Side-chain substitutions in a nanobody designed against a Rad60/SUMO-like domain-containing protein

A tryptophan on a β-strand, the only one in the target sequence, marked the site on this Rad60/SUMO-like domain-containing protein from Malvaceae. All structures and outcomes described here were predicted by computation, and none was measured.

Target sequence: MTKIKGLSRVKEEDPIVVKVQGQTQANTLNYWMGRNTPLRFLMLDYCERTGAVFEYTRFHVDGLRISSTKTPHDLEMEDGDIIDANSNQSGG

Starting nanobody sequence: QVQLVESGGGSVQAGGSLRLSCAASGVTSSIREMGWFRQAPGKQREFVAAINSVTGSTYYADSVKGRFTITRDNAKNTMYLQMDSLKPEDTAVYYCNALALIRYGVLLEYWGQGTQVTVSS

Predicted structure:
Amino acid sequence: MTKIKGLSRVKEEDPIVVKVQGQTQANTLNYWMGRNTPLRFLMLDYCERTGAVFEYTRFHVDGLRISSTKTPHDLEMEDGDIIDANSNQSGG
Amino acid sequence: QVQLVESGGGSVQAGGSLRLSCAASGVTSSIREMGWFRQAPGKQREFVAAINSVTGSTYYADSVKGRFTITRDNAKNTMYLQMDSLKPEDTAVYYCNALALIRYGVLLEYWGQGTQVTVSS
Repeated sequence: MTKIKGLSRVKEEDPIVVKVQGQTQANTLNYWMGRNTPLRFLMLDYCERTGAVFEYTRFHVDGLRISSTKTPHDLEMEDGDIIDANSNQSGG
Repeated sequence: QVQLVESGGGSVQAGGSLRLSCAASGVTSSIREMGWFRQAPGKQREFVAAINSVTGSTYYADSVKGRFTITRDNAKNTMYLQMDSLKPEDTAVYYCNALALIRYGVLLEYWGQGTQVTVSS
């Protein structure tokens, strides 16, 4: 994935685009972040903006649940990779 | 939370000019970069131009260099794309884009709704 010069002004070297997708298009957000930045910040912001409760929301890459303390580098993520966000719901 | 509203699209004959505007509102102090992308029917969205909101540096796709000029009005939080010497190949929906800092090392990408530019031969 080729980055557009001038739009890669995050202070981290070589930022990546991470797409977080929920159940609807309205709950799909694109983030640009450093490879060594914990995903916790992205996850917290996603929950705040979509109205999800962080403690009840699970995040997955390729079906594997990921910890908020991991970084894109830890998970070997590439530019444009997708994180799936799902609420941990009980029957209601 | 940042909102982007484009305006200035329309129809023009080849060789003509148009000026697009993108007004930003909301937490505009968080915006670090703004830019324009375009998408023609049946094609992938492509980069057109960008401006660094902090330094004012500008960047252009090769296909528009020398014909398009991106500027920013600091007082109005508005970015402009002056499009001169327009060609039929410039026909597309033009989208405003912004990257807003939410935390150190994390930016959220915002898009406008798009404005149609049609260049007839």

Residues were numbered sequentially along each chain, without an antibody numbering scheme. Initially, the binder's CDR3 ran alongside the target strand, with Gly105, Leu107 and Glu109 forming backbone hydrogen bonds to target Gly34, Trp32 and Asn30, respectively. CDR3 also reached the target helix bearing Phe41, Asp45 and Arg49, while CDR1, CDR2 and the framework met the target's N-terminal loop.

1. The CDR2 substitution p.Asn52Asp scored above the starting design and was carried forward. Both side chains only grazed target Arg9. The new negative charge may have suited the basic N-terminal loop, although no salt bridge appeared.

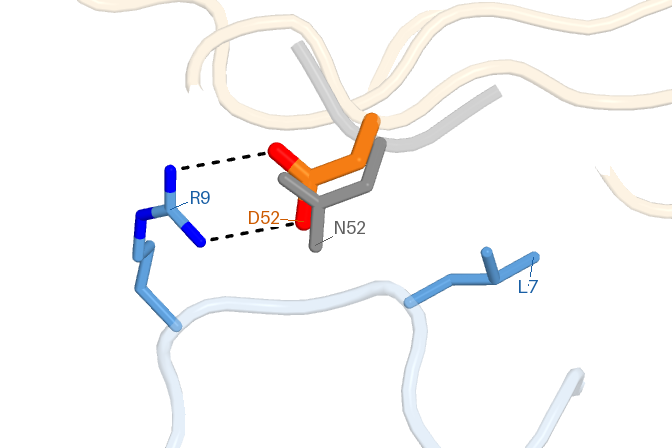
Close-up of p.Asn52Asp, with the old side chain in gray, the new one in orange and target Leu7 and Arg9 in blue. Throughout, dashed lines are the polar contacts of just the one model drawn; the text goes by what most predictions agree on, which may be fewer bonds.

2. In CDR3, p.Tyr104Ser scored below the best design so far and was dropped. Serine, like tyrosine, made marginal contact with target Thr37 and Phe41, but binder Leu107 lost its packing against target Val10. The aromatic ring may have helped to position CDR3.

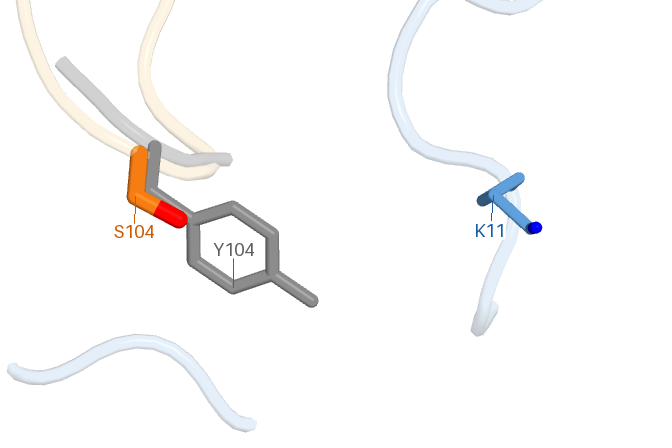
The p.Tyr104Ser substitution, with target Lys11.

3. The CDR3 variant p.Val106Tyr scored far below the best design so far. Valine had nestled against target Tyr31 and Met33, whereas the variant could not be placed reliably. That hydrophobic patch probably lacked room for a phenol ring.

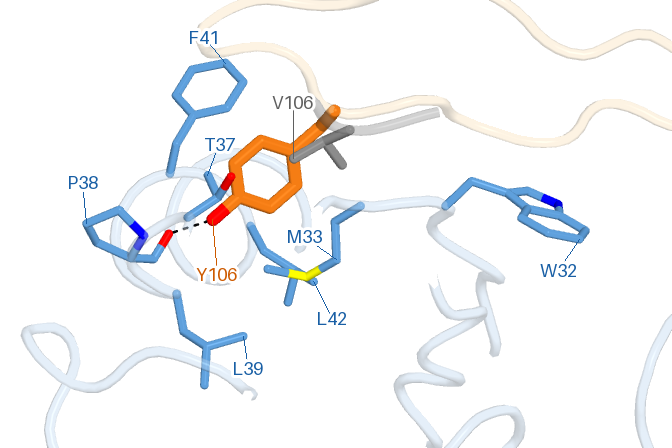
View of p.Val106Tyr, with target residues including Trp32, Met33, Phe41 and Leu42.

4. With p.Ala50Met in CDR2, the binder scored below the best design so far. Alanine had lightly brushed target Ile4 and Leu7, and the longer methionine lay against Leu7 and Arg9. The added contact did not explain the decline, and alanine stayed.

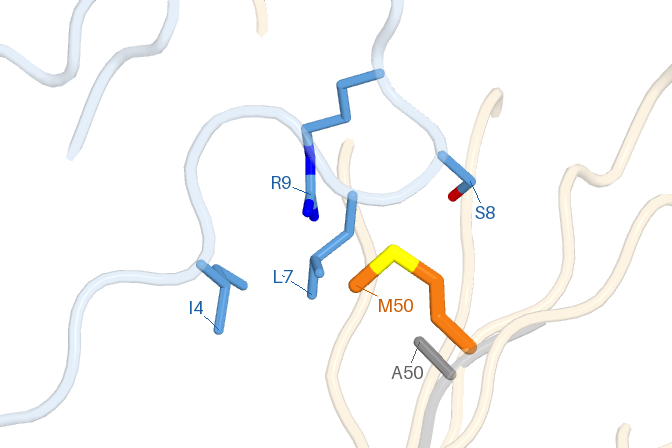
The p.Ala50Met substitution, with target Ile4, Leu7, Ser8 and Arg9.

5. The CDR3 substitution p.Leu108Ile scored about level with the best design so far and was not adopted. Isoleucine retained target Tyr31 and Arg49 but lost Leu29. Elsewhere, binder Glu33 gained a hydrogen bond to the target Ser8 backbone and binder Leu107 lost target Val10, changes that may have balanced out.

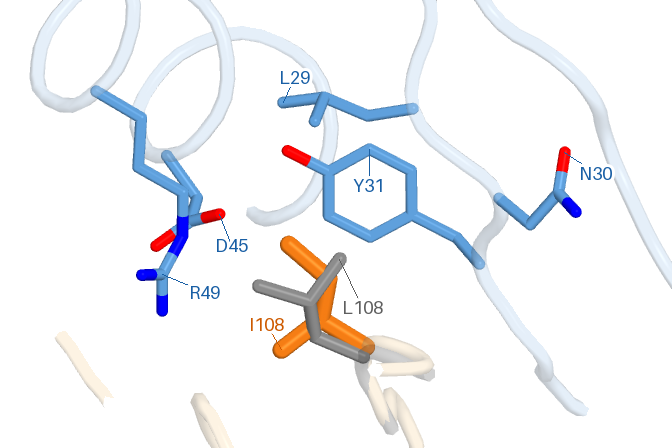
Close-up of p.Leu108Ile, including target Leu29, Tyr31 and Arg49.

6. Enlarging a CDR3 ring through p.Tyr104Trp left the outcome essentially unchanged, and tyrosine was kept. Both rings merely skimmed target Thr37 and Phe41. Together with the serine result, this suggested that aromatic bulk mattered more than the particular ring.

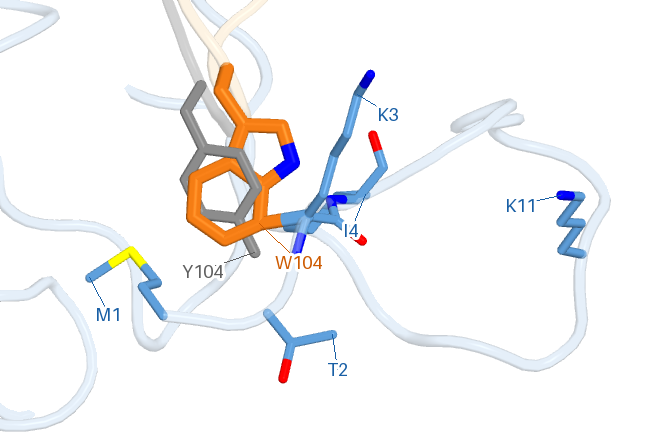
View of p.Tyr104Trp, with target Met1 through Ile4 and Lys11.

7. In this round, p.Leu99Phe in CDR3 scored far below the best design so far. Leucine had rested on target Trp32, and no dependable arrangement emerged with phenylalanine. Although aromatic rings can stack, the larger, flatter side chain probably did not fit here.

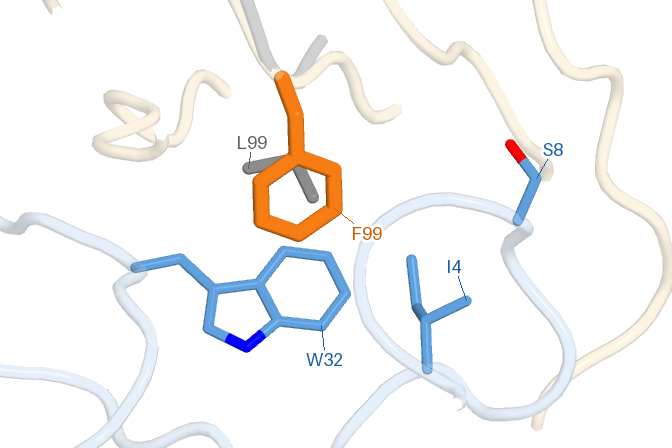
The p.Leu99Phe substitution, with target Ile4, Ser8 and Trp32.

8. The CDR3 variant p.Gly105Arg roughly matched the best design so far and was not carried forward. Glycine's backbone hydrogen bond with target Gly34 gave way to a salt bridge with target Glu12, apparently an even trade.

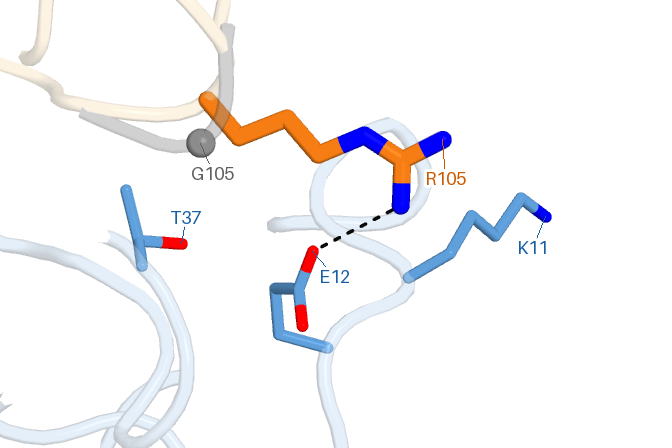
Close-up of p.Gly105Arg, with target Lys11, Glu12 and Thr37.

9. Also in CDR3, p.Arg103Asn scored on a par with the best design so far, so arginine remained. The shorter, neutral asparagine preserved packing against target Phe41, implying that neither length nor charge was essential at this stage.

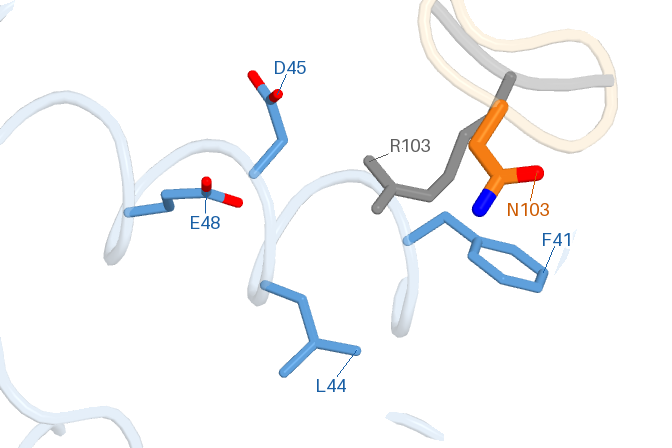
View of p.Arg103Asn, with target Phe41, Leu44, Asp45 and Glu48.

10. Introducing p.Leu108Phe into CDR3 made little difference, and leucine was retained. Phenylalanine covered the same target residues, Leu29, Tyr31 and Arg49, although binder Val106 lost its packing against Tyr31. The position seemed to accept hydrophobic side chains of several shapes.

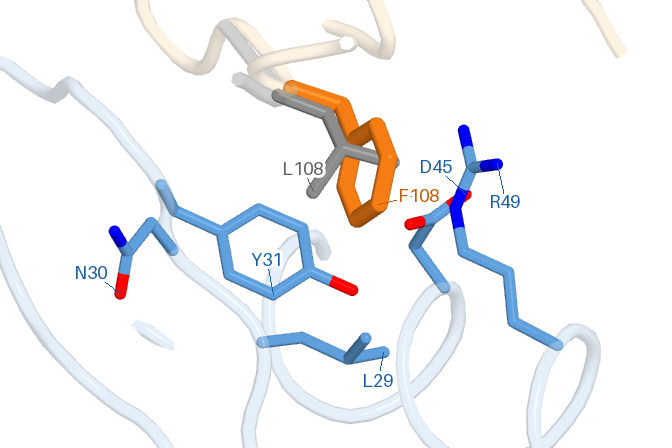
The p.Leu108Phe substitution, with target residues including Leu29, Tyr31 and Arg49.

11. The CDR3 substitution p.Ile102Asp scored far below the best design so far. Isoleucine had lain against target Tyr31 and Asp45, whereas the variant's placement was uncertain. Repulsion between the new carboxylate and Asp45 was a plausible cause.

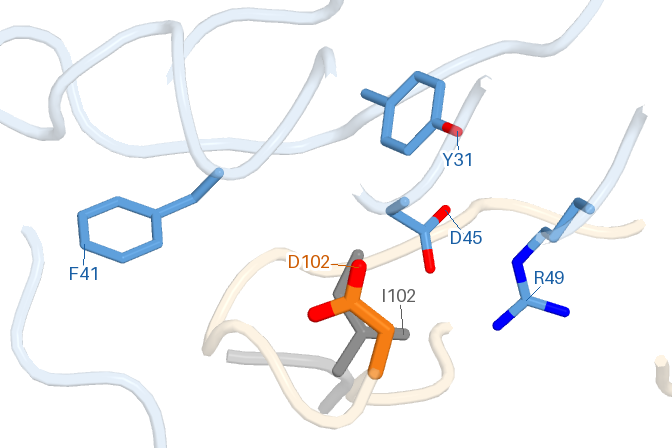
Close-up of p.Ile102Asp, with target Tyr31, Phe41, Asp45 and Arg49.

12. At the same position, p.Ile102Phe scored far below the best design so far. No reliable complex was predicted. Since phenylalanine is hydrophobic like isoleucine, the result pointed to limited space beside target Tyr31 and Asp45.

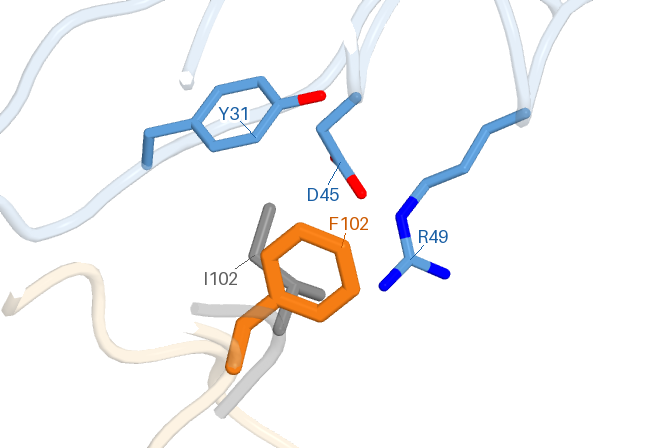
View of p.Ile102Phe, with target Tyr31, Asp45 and Arg49.

13. With p.Tyr104Arg in CDR3, the binder scored far below the best design so far and had no well-defined position on the target. Tyrosine's faint contacts with target Thr37 and Phe41 could not account for so large a drop. A flexible cation may have been a poor replacement for a ring that shaped the loop.

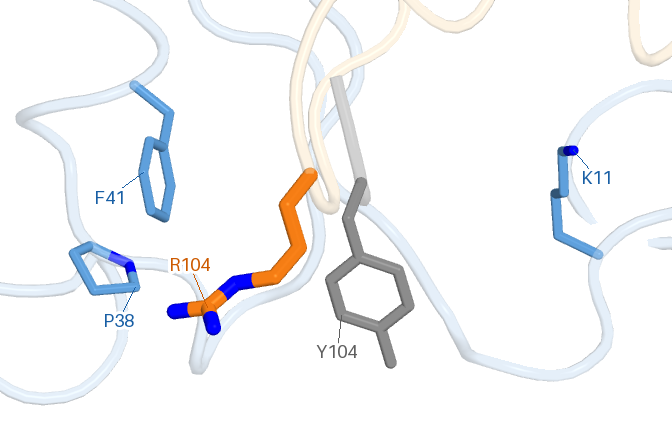
The p.Tyr104Arg substitution, with target Lys11, Pro38 and Phe41.

14. The CDR3 variant p.Ile102Thr scored above the best design so far and was carried forward with Asp52. Threonine kept contact with target Asp45 but gave up Tyr31. Meanwhile, binder Tyr104 settled against target Leu44 and Asp45 and formed a hydrogen bond to Glu48. A smaller residue, still neutral and β-branched, may have let the loop approach the helix.

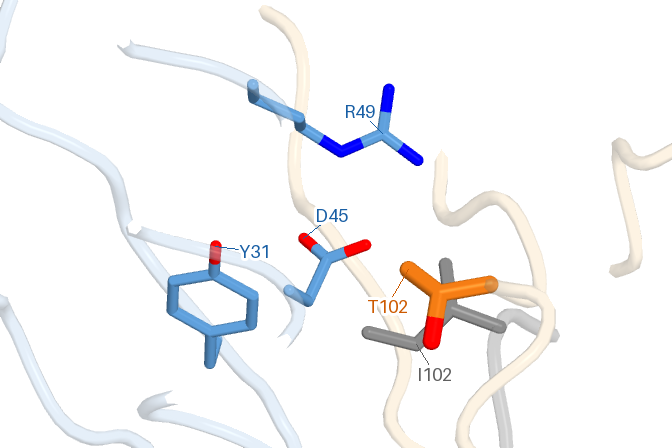
Close-up of p.Ile102Thr, with target Tyr31, Asp45 and Arg49.

15. Next, p.Leu108Arg in CDR3 scored below the best design so far and was discarded. Arginine maintained packing with target Leu29, Tyr31 and Arg49 and added a salt bridge to Asp45. However, its charge sat near that of Arg49, and binder Tyr104 lost its hydrogen bond to target Glu48. These costs probably outweighed the new ion pair.

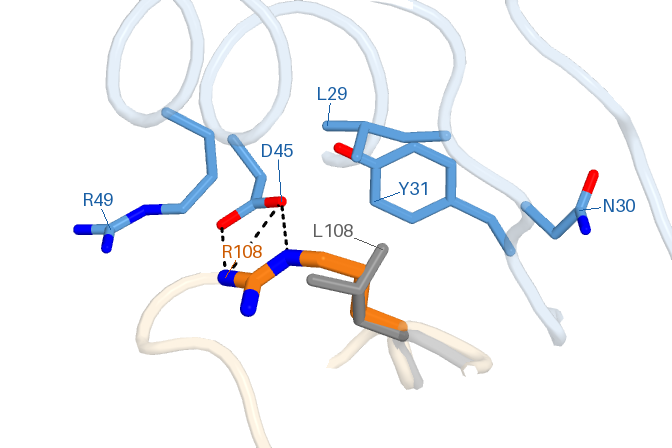
View of p.Leu108Arg, including target Leu29, Tyr31, Asp45 and Arg49.

16. At the end of CDR3, p.Tyr110His scored about the same as the best design so far and was not kept. Tyrosine by then only brushed target Arg49, and histidine made no persistent target contact, suggesting a peripheral position.

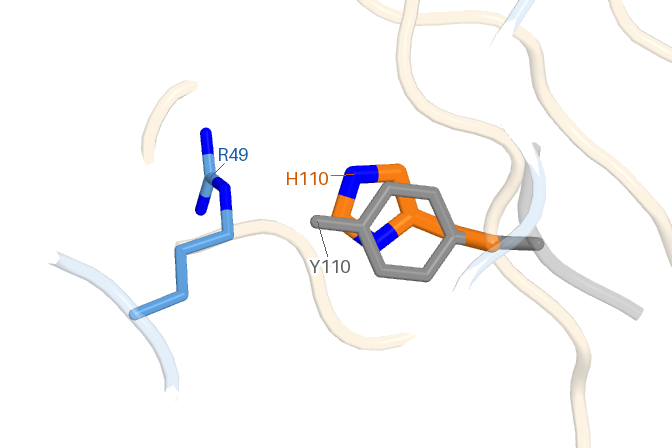
The p.Tyr110His substitution, with target Arg49.

17. The CDR3 substitution p.Tyr104Lys scored far below the best design so far. Tyrosine had spanned target Phe41, Leu44, Asp45 and Glu48, hydrogen bonding to the last, whereas the variant could not be positioned with confidence. Despite the nearby acids, a positive charge apparently could not replace the broad aromatic surface.

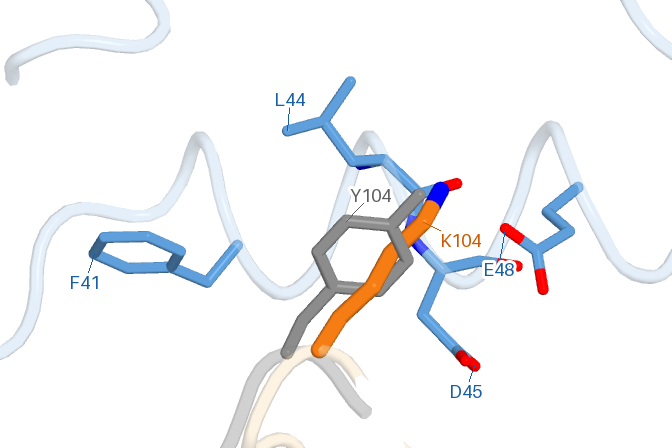
The p.Tyr104Lys variant laid onto the earlier design's pose, with target Phe41, Leu44, Asp45 and Glu48.

18. The CDR1 charge reversal p.Glu33Arg scored above the best design so far and was retained. Glutamate had contacted target Leu7 and hydrogen bonded to the Ser8 backbone. Arginine instead bonded to the Lys5 backbone and lay against Gly6. Because this target loop is basic, arginine's reach and ability to donate hydrogen bonds were likelier explanations than its charge.

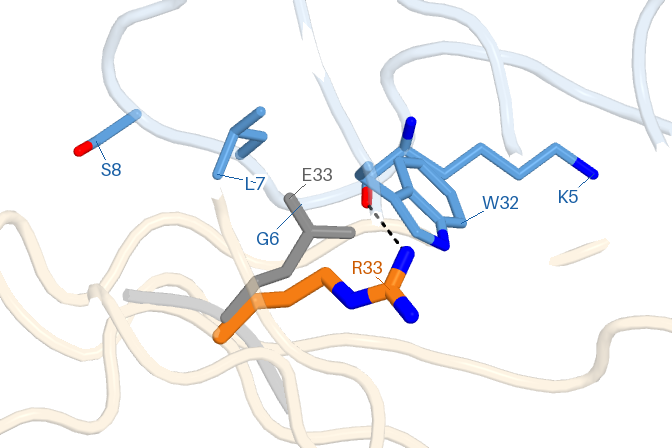
Close-up of p.Glu33Arg, with target Lys5 through Ser8 and Trp32.

The best design overall combined p.Glu33Arg, p.Asn52Asp and p.Ile102Thr. It scored far above the starting design, and its interface was predicted with moderate confidence. In this model, binder Asp52 hydrogen bonded to the target Ser8 backbone, and binder Arg103 formed a salt bridge with target Glu48.

Final nanobody sequence: QVQLVESGGGSVQAGGSLRLSCAASGVTSSIRRMGWFRQAPGKQREFVAAIDSVTGSTYYADSVKGRFTITRDNAKNTMYLQMDSLKPEDTAVYYCNALALTRYGVLLEYWGQGTQVTVSS

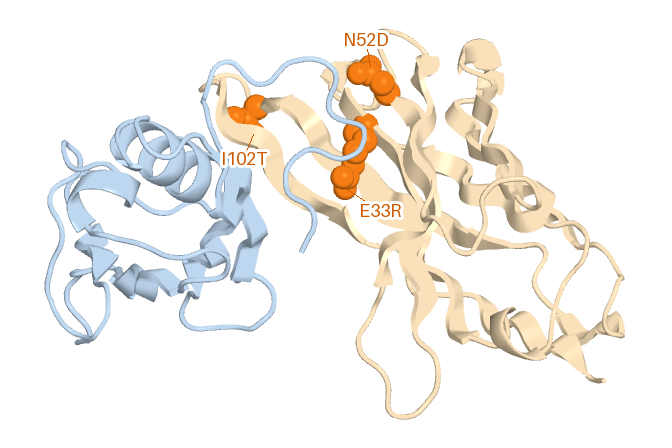
The final complex, with the target in pale blue, the binder in pale orange and side chains that differ from the start as orange spheres.

Taken together, the predictions favored a CDR3 that paired with the target strand through the backbones of binder residues 107 and 109. Aliphatic side chains supported this pairing, with binder Leu99 on target Trp32 and binder Val106 on target Tyr31 and Met33. Binder position 108 accepted leucine, isoleucine or phenylalanine. At the target helix, the preferred binder residues were a small, neutral threonine at 102 and an aromatic ring at 104. At the N-terminal loop, they were Arg33 and Asp52, both hydrogen bonding to the target backbone.

The predictions disfavored the aromatic replacements tried at binder positions 99, 102 and 106, as well as methionine at 50 and loss of the ring at 104. They also argued against an acid at 102 beside target Asp45, or a base at 108 beside target Arg49.